Q: The target is small ubiquitin-related modifier (SUMO) from flowering plants.

Target sequence: MSGIPNSEQEETKPSTDQLVHINLKVKDQNQNEVFFRIKRNTQLKKLMTAYCDRQSVDPNTIVFLFDGRRLKETQTPEELDMEDGDEIDAMLHQTGGSTI

Starting minibinder sequence: SLLSDEYIRVEVFIEPPEEVGDDNIYRAYVFVYYKDPDVAIYVPIRVRVPKGTSRREVMRRIRRAAREVLRRKFGLENVRLYLIEQ

The two are predicted to dock like this:
């Protein structure tokens, strides 16, 4: 039985049915990472809320970026064509370049 | 912790072991759900045991590693663990 294509999974992340779920990484300005598993049709508001709750930050102070573009709460991984293992940047809203 | 104030479900997804020399390595993932089954934060863990270690002892070590992650990274203690073997 060779149902595990190991050569395609080099990162430490769970095997998943990528038709339904994907694994995403949220990385802040200090290189701290939080790993998420969500459904492809889930609005990103749920991920943003979970991230802000875990980091104990006001959601209004954080901007989430994917491929350099600001994410909106109503968008889904499916509509953004996100792939398993993709990264989202979490950045402070207030002038990103002048705080630590 | 915000997690301790809300519904928490923790699943530990355990992959089949890989043999490495005289040892077996178990990879697992600790999924922590925030009152919503659609999103989880997860943390990978690895447990290395000698070949011949009983399944009961292996599961005990995986539970211990998972509880350490929950305490250290989430501030959670005494939460029920749902172990899921692949």
């Amino acid at each position: 039985m060779s149902g595990i294509p190991n050569s395609e999974q080099e990162e430490t992340k769970p095997s998943t049915d990528q038709l339904v779920h994907i694994n995403l990484k949220v990385k802040d300005q200090n290189q701290n990472e939080v790993f998420f598993r969500i459904k492809r049709n889930t609005q990103l508001k749920k991920l943003m809320t979970a991230y802000c709750d875990r980091q104990s930050v006001d959601p209004n102070t954080i901007v989430f970026l994917f491929d350099g573009r600001r994410l909106k709460e109503t968008q889904t991984p499916e509509e953004l064509d996100m792939e398993d293992g993709d990264e989202i940047d979490a950045m402070l809203h207030q002038t990103g370049g002048s705080t630590i | 912790s915000l997690l301790s104030d809300e519904y928490i479900r923790v699943e530990v997804f355990i992959e089949p072991p890989e043999e490495v020399g005289d040892d077996n390595i178990y990879r697992a993932y600790v999924f922590v759900y925030y009152k919503d089954p659609d999103v989880a934060i997860y943390v990978p863990i690895r447990v290395r045991v000698p070949k011949g270690t009983s399944r009961r002892e292996v599961m005990r070590r995986i539970r211990r590693a998972a509880r350490e992650v929950l305490r250290r990274k989430f501030g959670l203690e005494n939460v029920r663990l749902y172990l899921i073997e692949q």

A: All structures and binding outcomes here are computed predictions, not measurements.

Q: Does the binder's Ile41→Glu variant lose affinity for the target?

A: No, it is predicted to gain affinity, and it becomes the running best. Ile41, on the binder's fourth strand, rests against the target's Val34, Phe36 and Arg54. Glutamate keeps those contacts and adds a salt bridge to Arg54. Its methylene groups probably stand in for isoleucine's nonpolar surface while its carboxylate pairs with the positive charge.

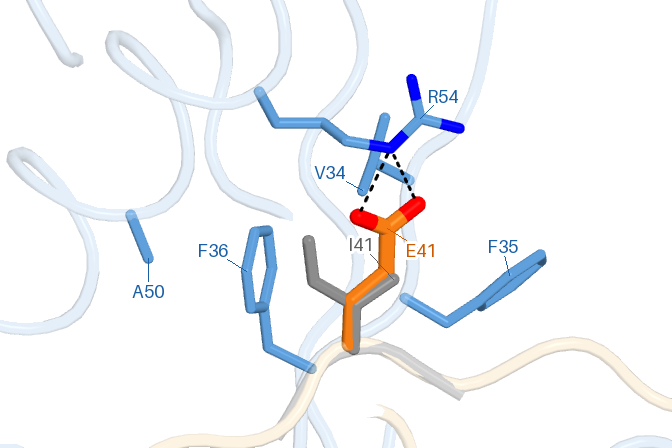
Ile41→Glu beside target Val34, Phe36 and Arg54, with the old side chain gray, the new one orange and target residues blue. Dashes in these pictures mark polar contacts in a single prediction; only those that persist from model to model count as bonds in the text.

Q: What would you expect from Ile25→Val in the binder?

A: Expect roughly unchanged binding. Position 25 is on the third strand, and neither side chain makes lasting contact with the target, so removing one carbon probably matters little. The running best keeps Ile25.

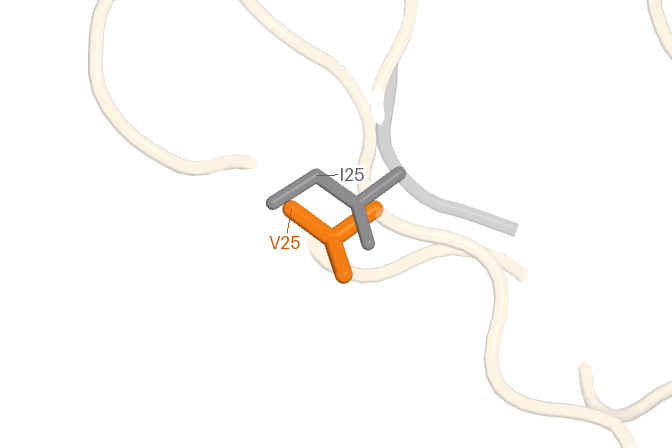
Ile25→Val, with no target residue near enough to draw.

Q: Is Val39→His likely to strengthen binding?

A: No, it probably weakens it greatly. Val39, on the binder's fourth strand, nestles against the target's Phe36, Ile38 and Ala50. The histidine design has no reliably predicted placement on the target, so its contacts are unknown. A larger, polar ring plausibly fits this nonpolar patch poorly. Val39 stays.

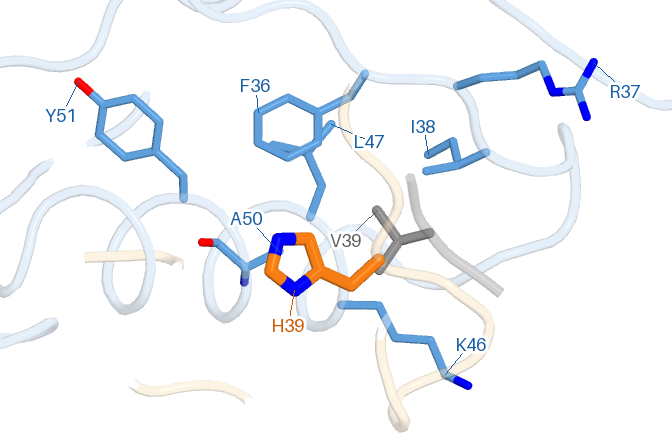
Val39→His laid onto the earlier design's pose, near target Phe36, Ile38, Leu47 and Ala50.

Q: Does Glu41→Asp bring about stronger binding than that of the running best?

A: No, predicted binding weakens sharply. The binder's Glu41 lies along the target's Val34 and Phe36 while pairing with Arg54, but with aspartate the modelled complex is too uncertain to read. The charge is the same and the chain is one methylene shorter, which suggests that reach matters here. Glu41 is retained.

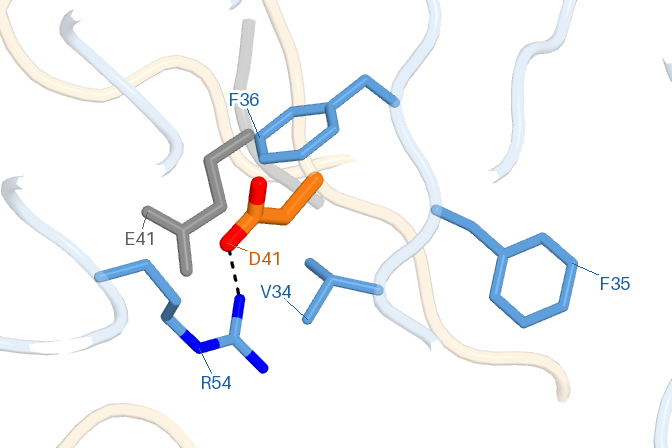
Glu41→Asp near target Val34, Phe36 and Arg54.

Q: Does the Lys73→Arg design lose affinity?

A: No, predicted affinity is preserved. Lys73, on the binder's helix, hydrogen-bonds to the target's Arg54 through its own backbone, and arginine does likewise. The new side chain also puts its positive charge close to that of Arg54, with no evident net cost. A backbone contact can plausibly tolerate such a swap. The running best keeps Lys73.

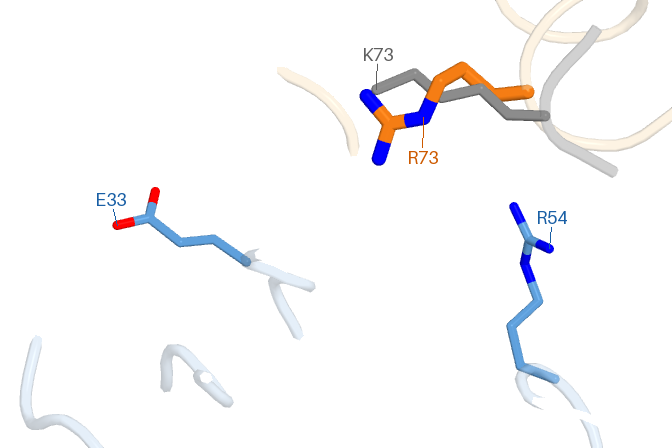
Lys73→Arg near target Glu33 and Arg54.

Q: What should happen if the binder carries Tyr82→His?

A: Expect stronger binding, probably. Position 82 is on the fifth strand, where neither tyrosine nor histidine steadily touches the target, so the contacts do not explain the gain. His82 joins Glu41 in the running best.

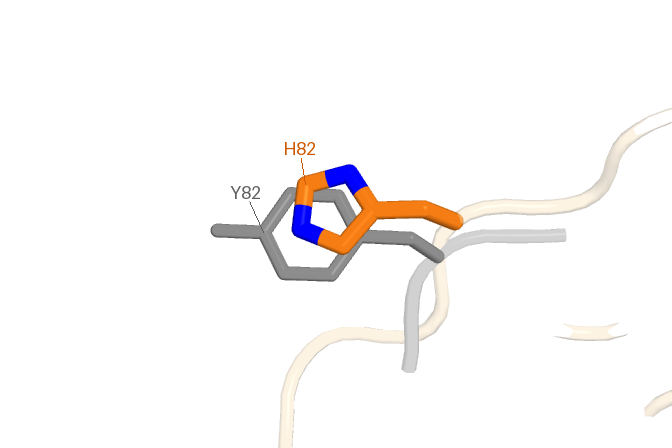
Tyr82→His, with no target residue within drawing range.

Q: Is Val39→Tyr likely to improve binding?

A: No, it probably makes binding much weaker. The binder's Val39 sits against the target's Phe36 and Ile38, whereas the tyrosine design yields no trustworthy bound arrangement. Tyrosine and histidine both bring a bulky ring with a polar group, so the likely lesson is that this spot suits a compact, nonpolar side chain. Valine remains.

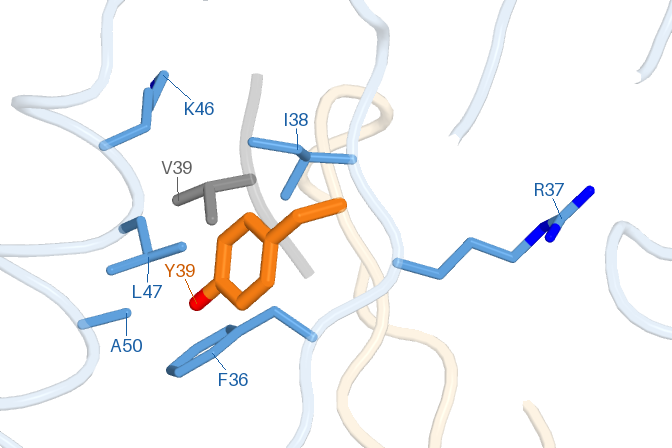
Val39→Tyr among target Phe36, Ile38, Lys46 and Leu47.

Q: Does Phe13→Glu give stronger binding than the running best?

A: Yes, much stronger binding is predicted. Phe13, on the binder's first strand, only grazes the target's Arg37, while glutamate forms a salt bridge with it. Trading a marginal aromatic contact for a complementary charge probably accounts for the gain. The running best now carries Glu13, Glu41 and His82.

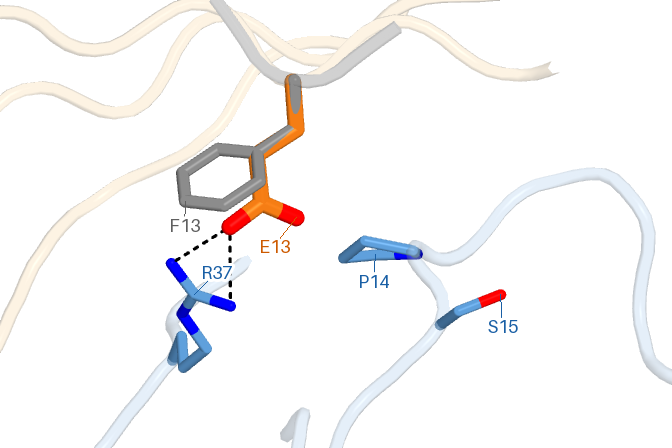
Phe13→Glu near target Pro14, Ser15 and Arg37.

Q: Does the Phe31→Tyr design lose affinity for the target?

A: Yes, it is predicted to lose affinity. Phe31, on the binder's third strand, leans on the target's Pro14 and Arg37. Tyrosine holds on to Arg37 but loses Pro14, perhaps because accommodating the hydroxyl shifts the ring. A new contact between the binder's Val39 and the target's Ala50 apparently fails to compensate. Phe31 stays.

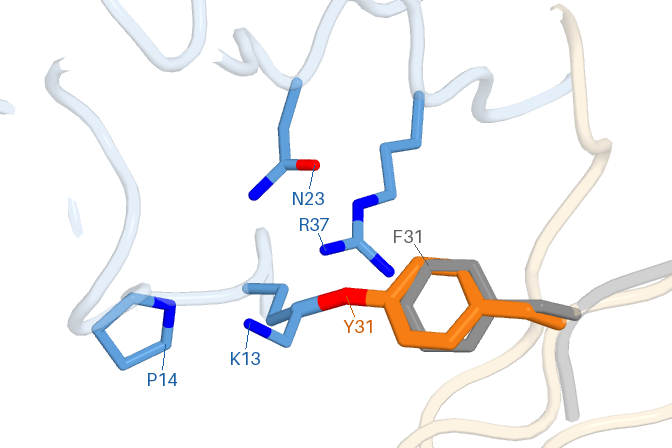
Phe31→Tyr near target Lys13, Pro14, Asn23 and Arg37.

Q: What would you expect if Glu41→Ile restored the binder's starting residue?

A: Most likely weaker binding. Isoleucine still touches the target's Val34, Phe36 and Arg54, but cannot form the salt bridge. Elsewhere, the binder's Asp38 and Pro44 gain contacts with the target's Lys39 and Phe35, respectively. The decline despite those additions suggests that the charge pair is valuable in this design too, and Glu41 is kept.

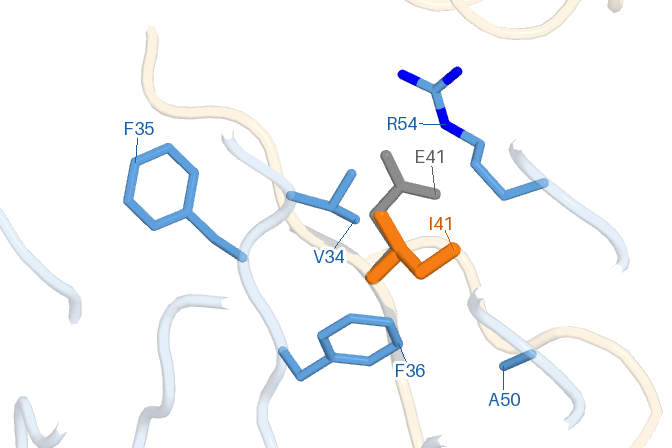
Glu41→Ile beside target Val34, Phe36 and Arg54.

Q: Is Glu41→Lys likely to strengthen binding?

A: No, it probably weakens it severely. Lysine still lies against the target's Val34 and Phe36, but loses both the packing and the salt bridge with Arg54. The binder's Phe74 also loses its contact with that arginine. Repulsion between the positive charges may unsettle this part of the interface, which would explain why lysine fares worse than neutral isoleucine. The running best is unchanged.

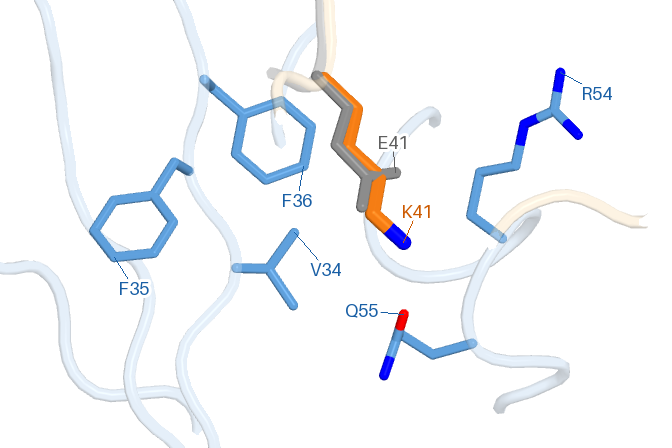
Glu41→Lys near target Val34, Phe36, Arg54 and Gln55.

Q: Does Arg80→Pro bring stronger binding than that of the running best?

A: No, modelled binding is about the same. Position 80 lies in a binder loop and has no persistent target contact with either residue. Proline restricts the backbone, but this loop seems to accommodate it. The mutation is not carried forward.

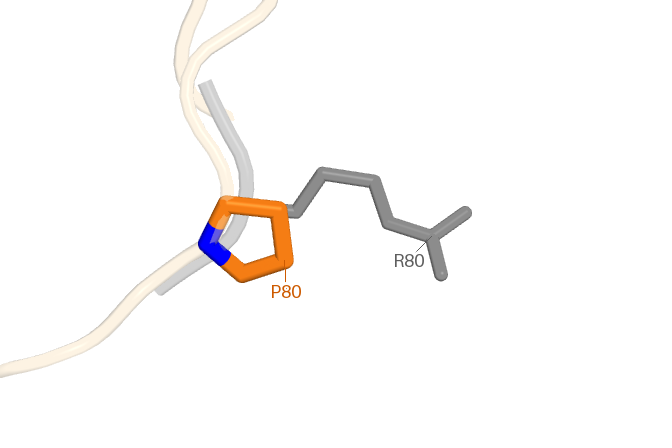
Arg80→Pro, with no target residue close enough to show.

Q: Does Met59→Leu cost the binder any affinity?

A: No, computed affinity is essentially preserved. Methionine and leucine are similarly sized, nonpolar and comfortable in helices, and neither steadily engages the target from this position on the binder's helix. The running best keeps Met59.

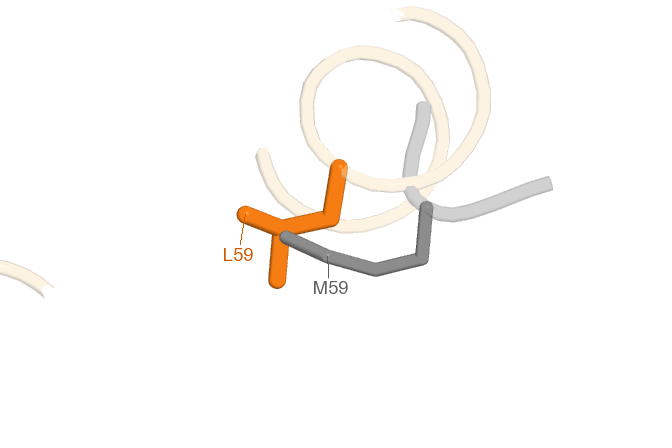
Met59→Leu, with no target residue near enough to appear.

Q: What would you expect with Tyr33→Phe in the binder?

A: Expect weaker binding, most likely. Tyr33, on the third strand, just brushes the target's Arg37, and phenylalanine has no steady target contact. The hydroxyl may contribute something near that arginine, but so faint a contact does not fully explain the loss. Tyr33 stays.

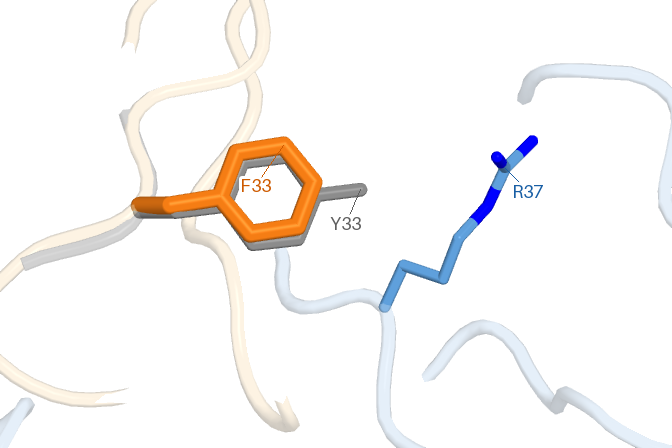
Tyr33→Phe beside target Arg37.

Q: With Glu13 and His82 now in the binder, is Glu41→Asp likely to strengthen binding?

A: No, it is again predicted to weaken it greatly. Here aspartate keeps the salt bridge to the target's Arg54 and still touches Phe36 and Arg54, but it loses glutamate's contact with Val34. A salt bridge alone therefore seems insufficient, and the shorter chain may reach the arginine only at the expense of a good fit. Glu41 remains.

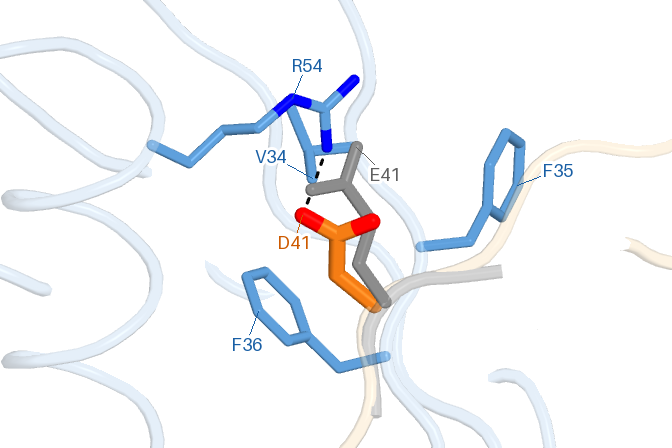
Glu41→Asp alongside target Val34, Phe35, Phe36 and Arg54.

Q: Does Glu13→Trp bring about stronger binding than the running best?

A: No, predicted binding falls steeply. Tryptophan rests against the target's Arg37, but the salt bridge made by the binder's Glu13 is gone. Aromatic rings can interact well with arginine, yet both phenylalanine and tryptophan fare far worse than glutamate here, which points to a preference for negative charge. Glu13 is retained.

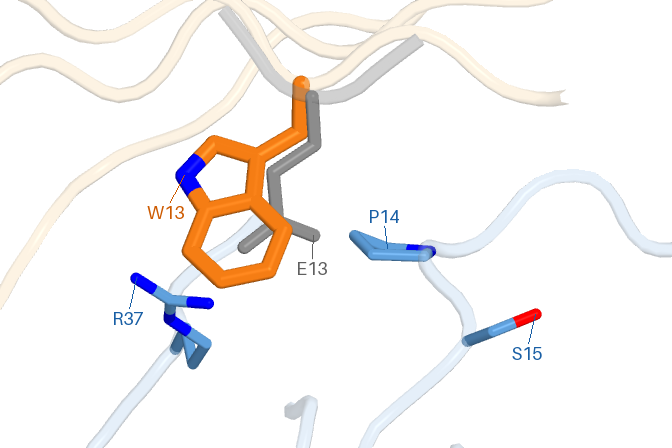
Glu13→Trp near target Pro14, Ser15 and Arg37.

Q: Which design is best overall?

A: The one carrying Phe13→Glu + Ile41→Glu + Tyr82→His. It is predicted to bind far better than the starting design, and its interface is modelled with confidence.

Its sequence is: SLLSDEYIRVEVEIEPPEEVGDDNIYRAYVFVYYKDPDVAEYVPIRVRVPKGTSRREVMRRIRRAAREVLRRKFGLENVRLHLIEQ

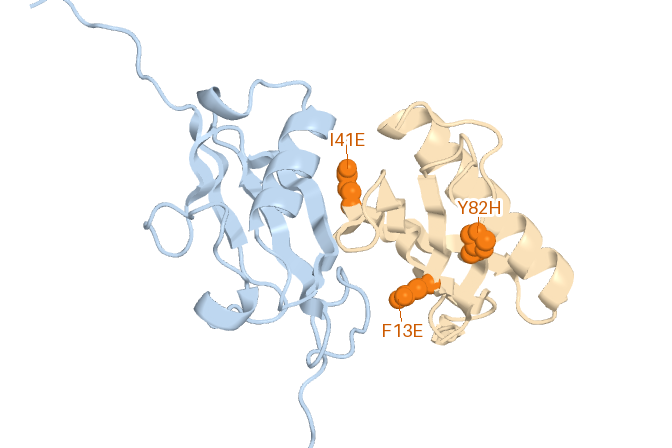
The whole final complex, with the target pale blue, the binder pale orange and the side chains changed by Phe13→Glu + Ile41→Glu + Tyr82→His as orange spheres.

Q: What does this target want from a binder?

A: The predictions favor a binder strand paired with the target's strand, with acidic side chains meeting the nearby arginines. The binder's Ala40 and Tyr42 make backbone hydrogen bonds to the target's Arg37 and Phe35, respectively. Glutamate is preferred at binder position 13, where it pairs with target Arg37, and at 41, where it pairs with target Arg54 while covering Val34 and Phe36. Binder position 39 favors compact, nonpolar valine against the target's Phe36 and Ile38. Phe31 and Tyr33 in the binder each do better than their close aromatic relative, and His82 helps for reasons the contacts do not reveal.

Other modelled contacts complete the interface, though no mutation tests their worth. The binder's Asp36 and Asp38 pair with target Lys46, its Arg27 pairs with target Glu11, its Tyr29 lies along the target loop from Glu11 to Pro14, and its Phe74 rests on target Arg54.

In the binder, the predictions disfavor bulky polar rings at 39, aromatic rings at 13, and a shorter acid or a positive charge at 41, where nonpolar isoleucine carries a smaller penalty. The swaps at 25, 59, 73 and 80 leave predicted binding about where it is.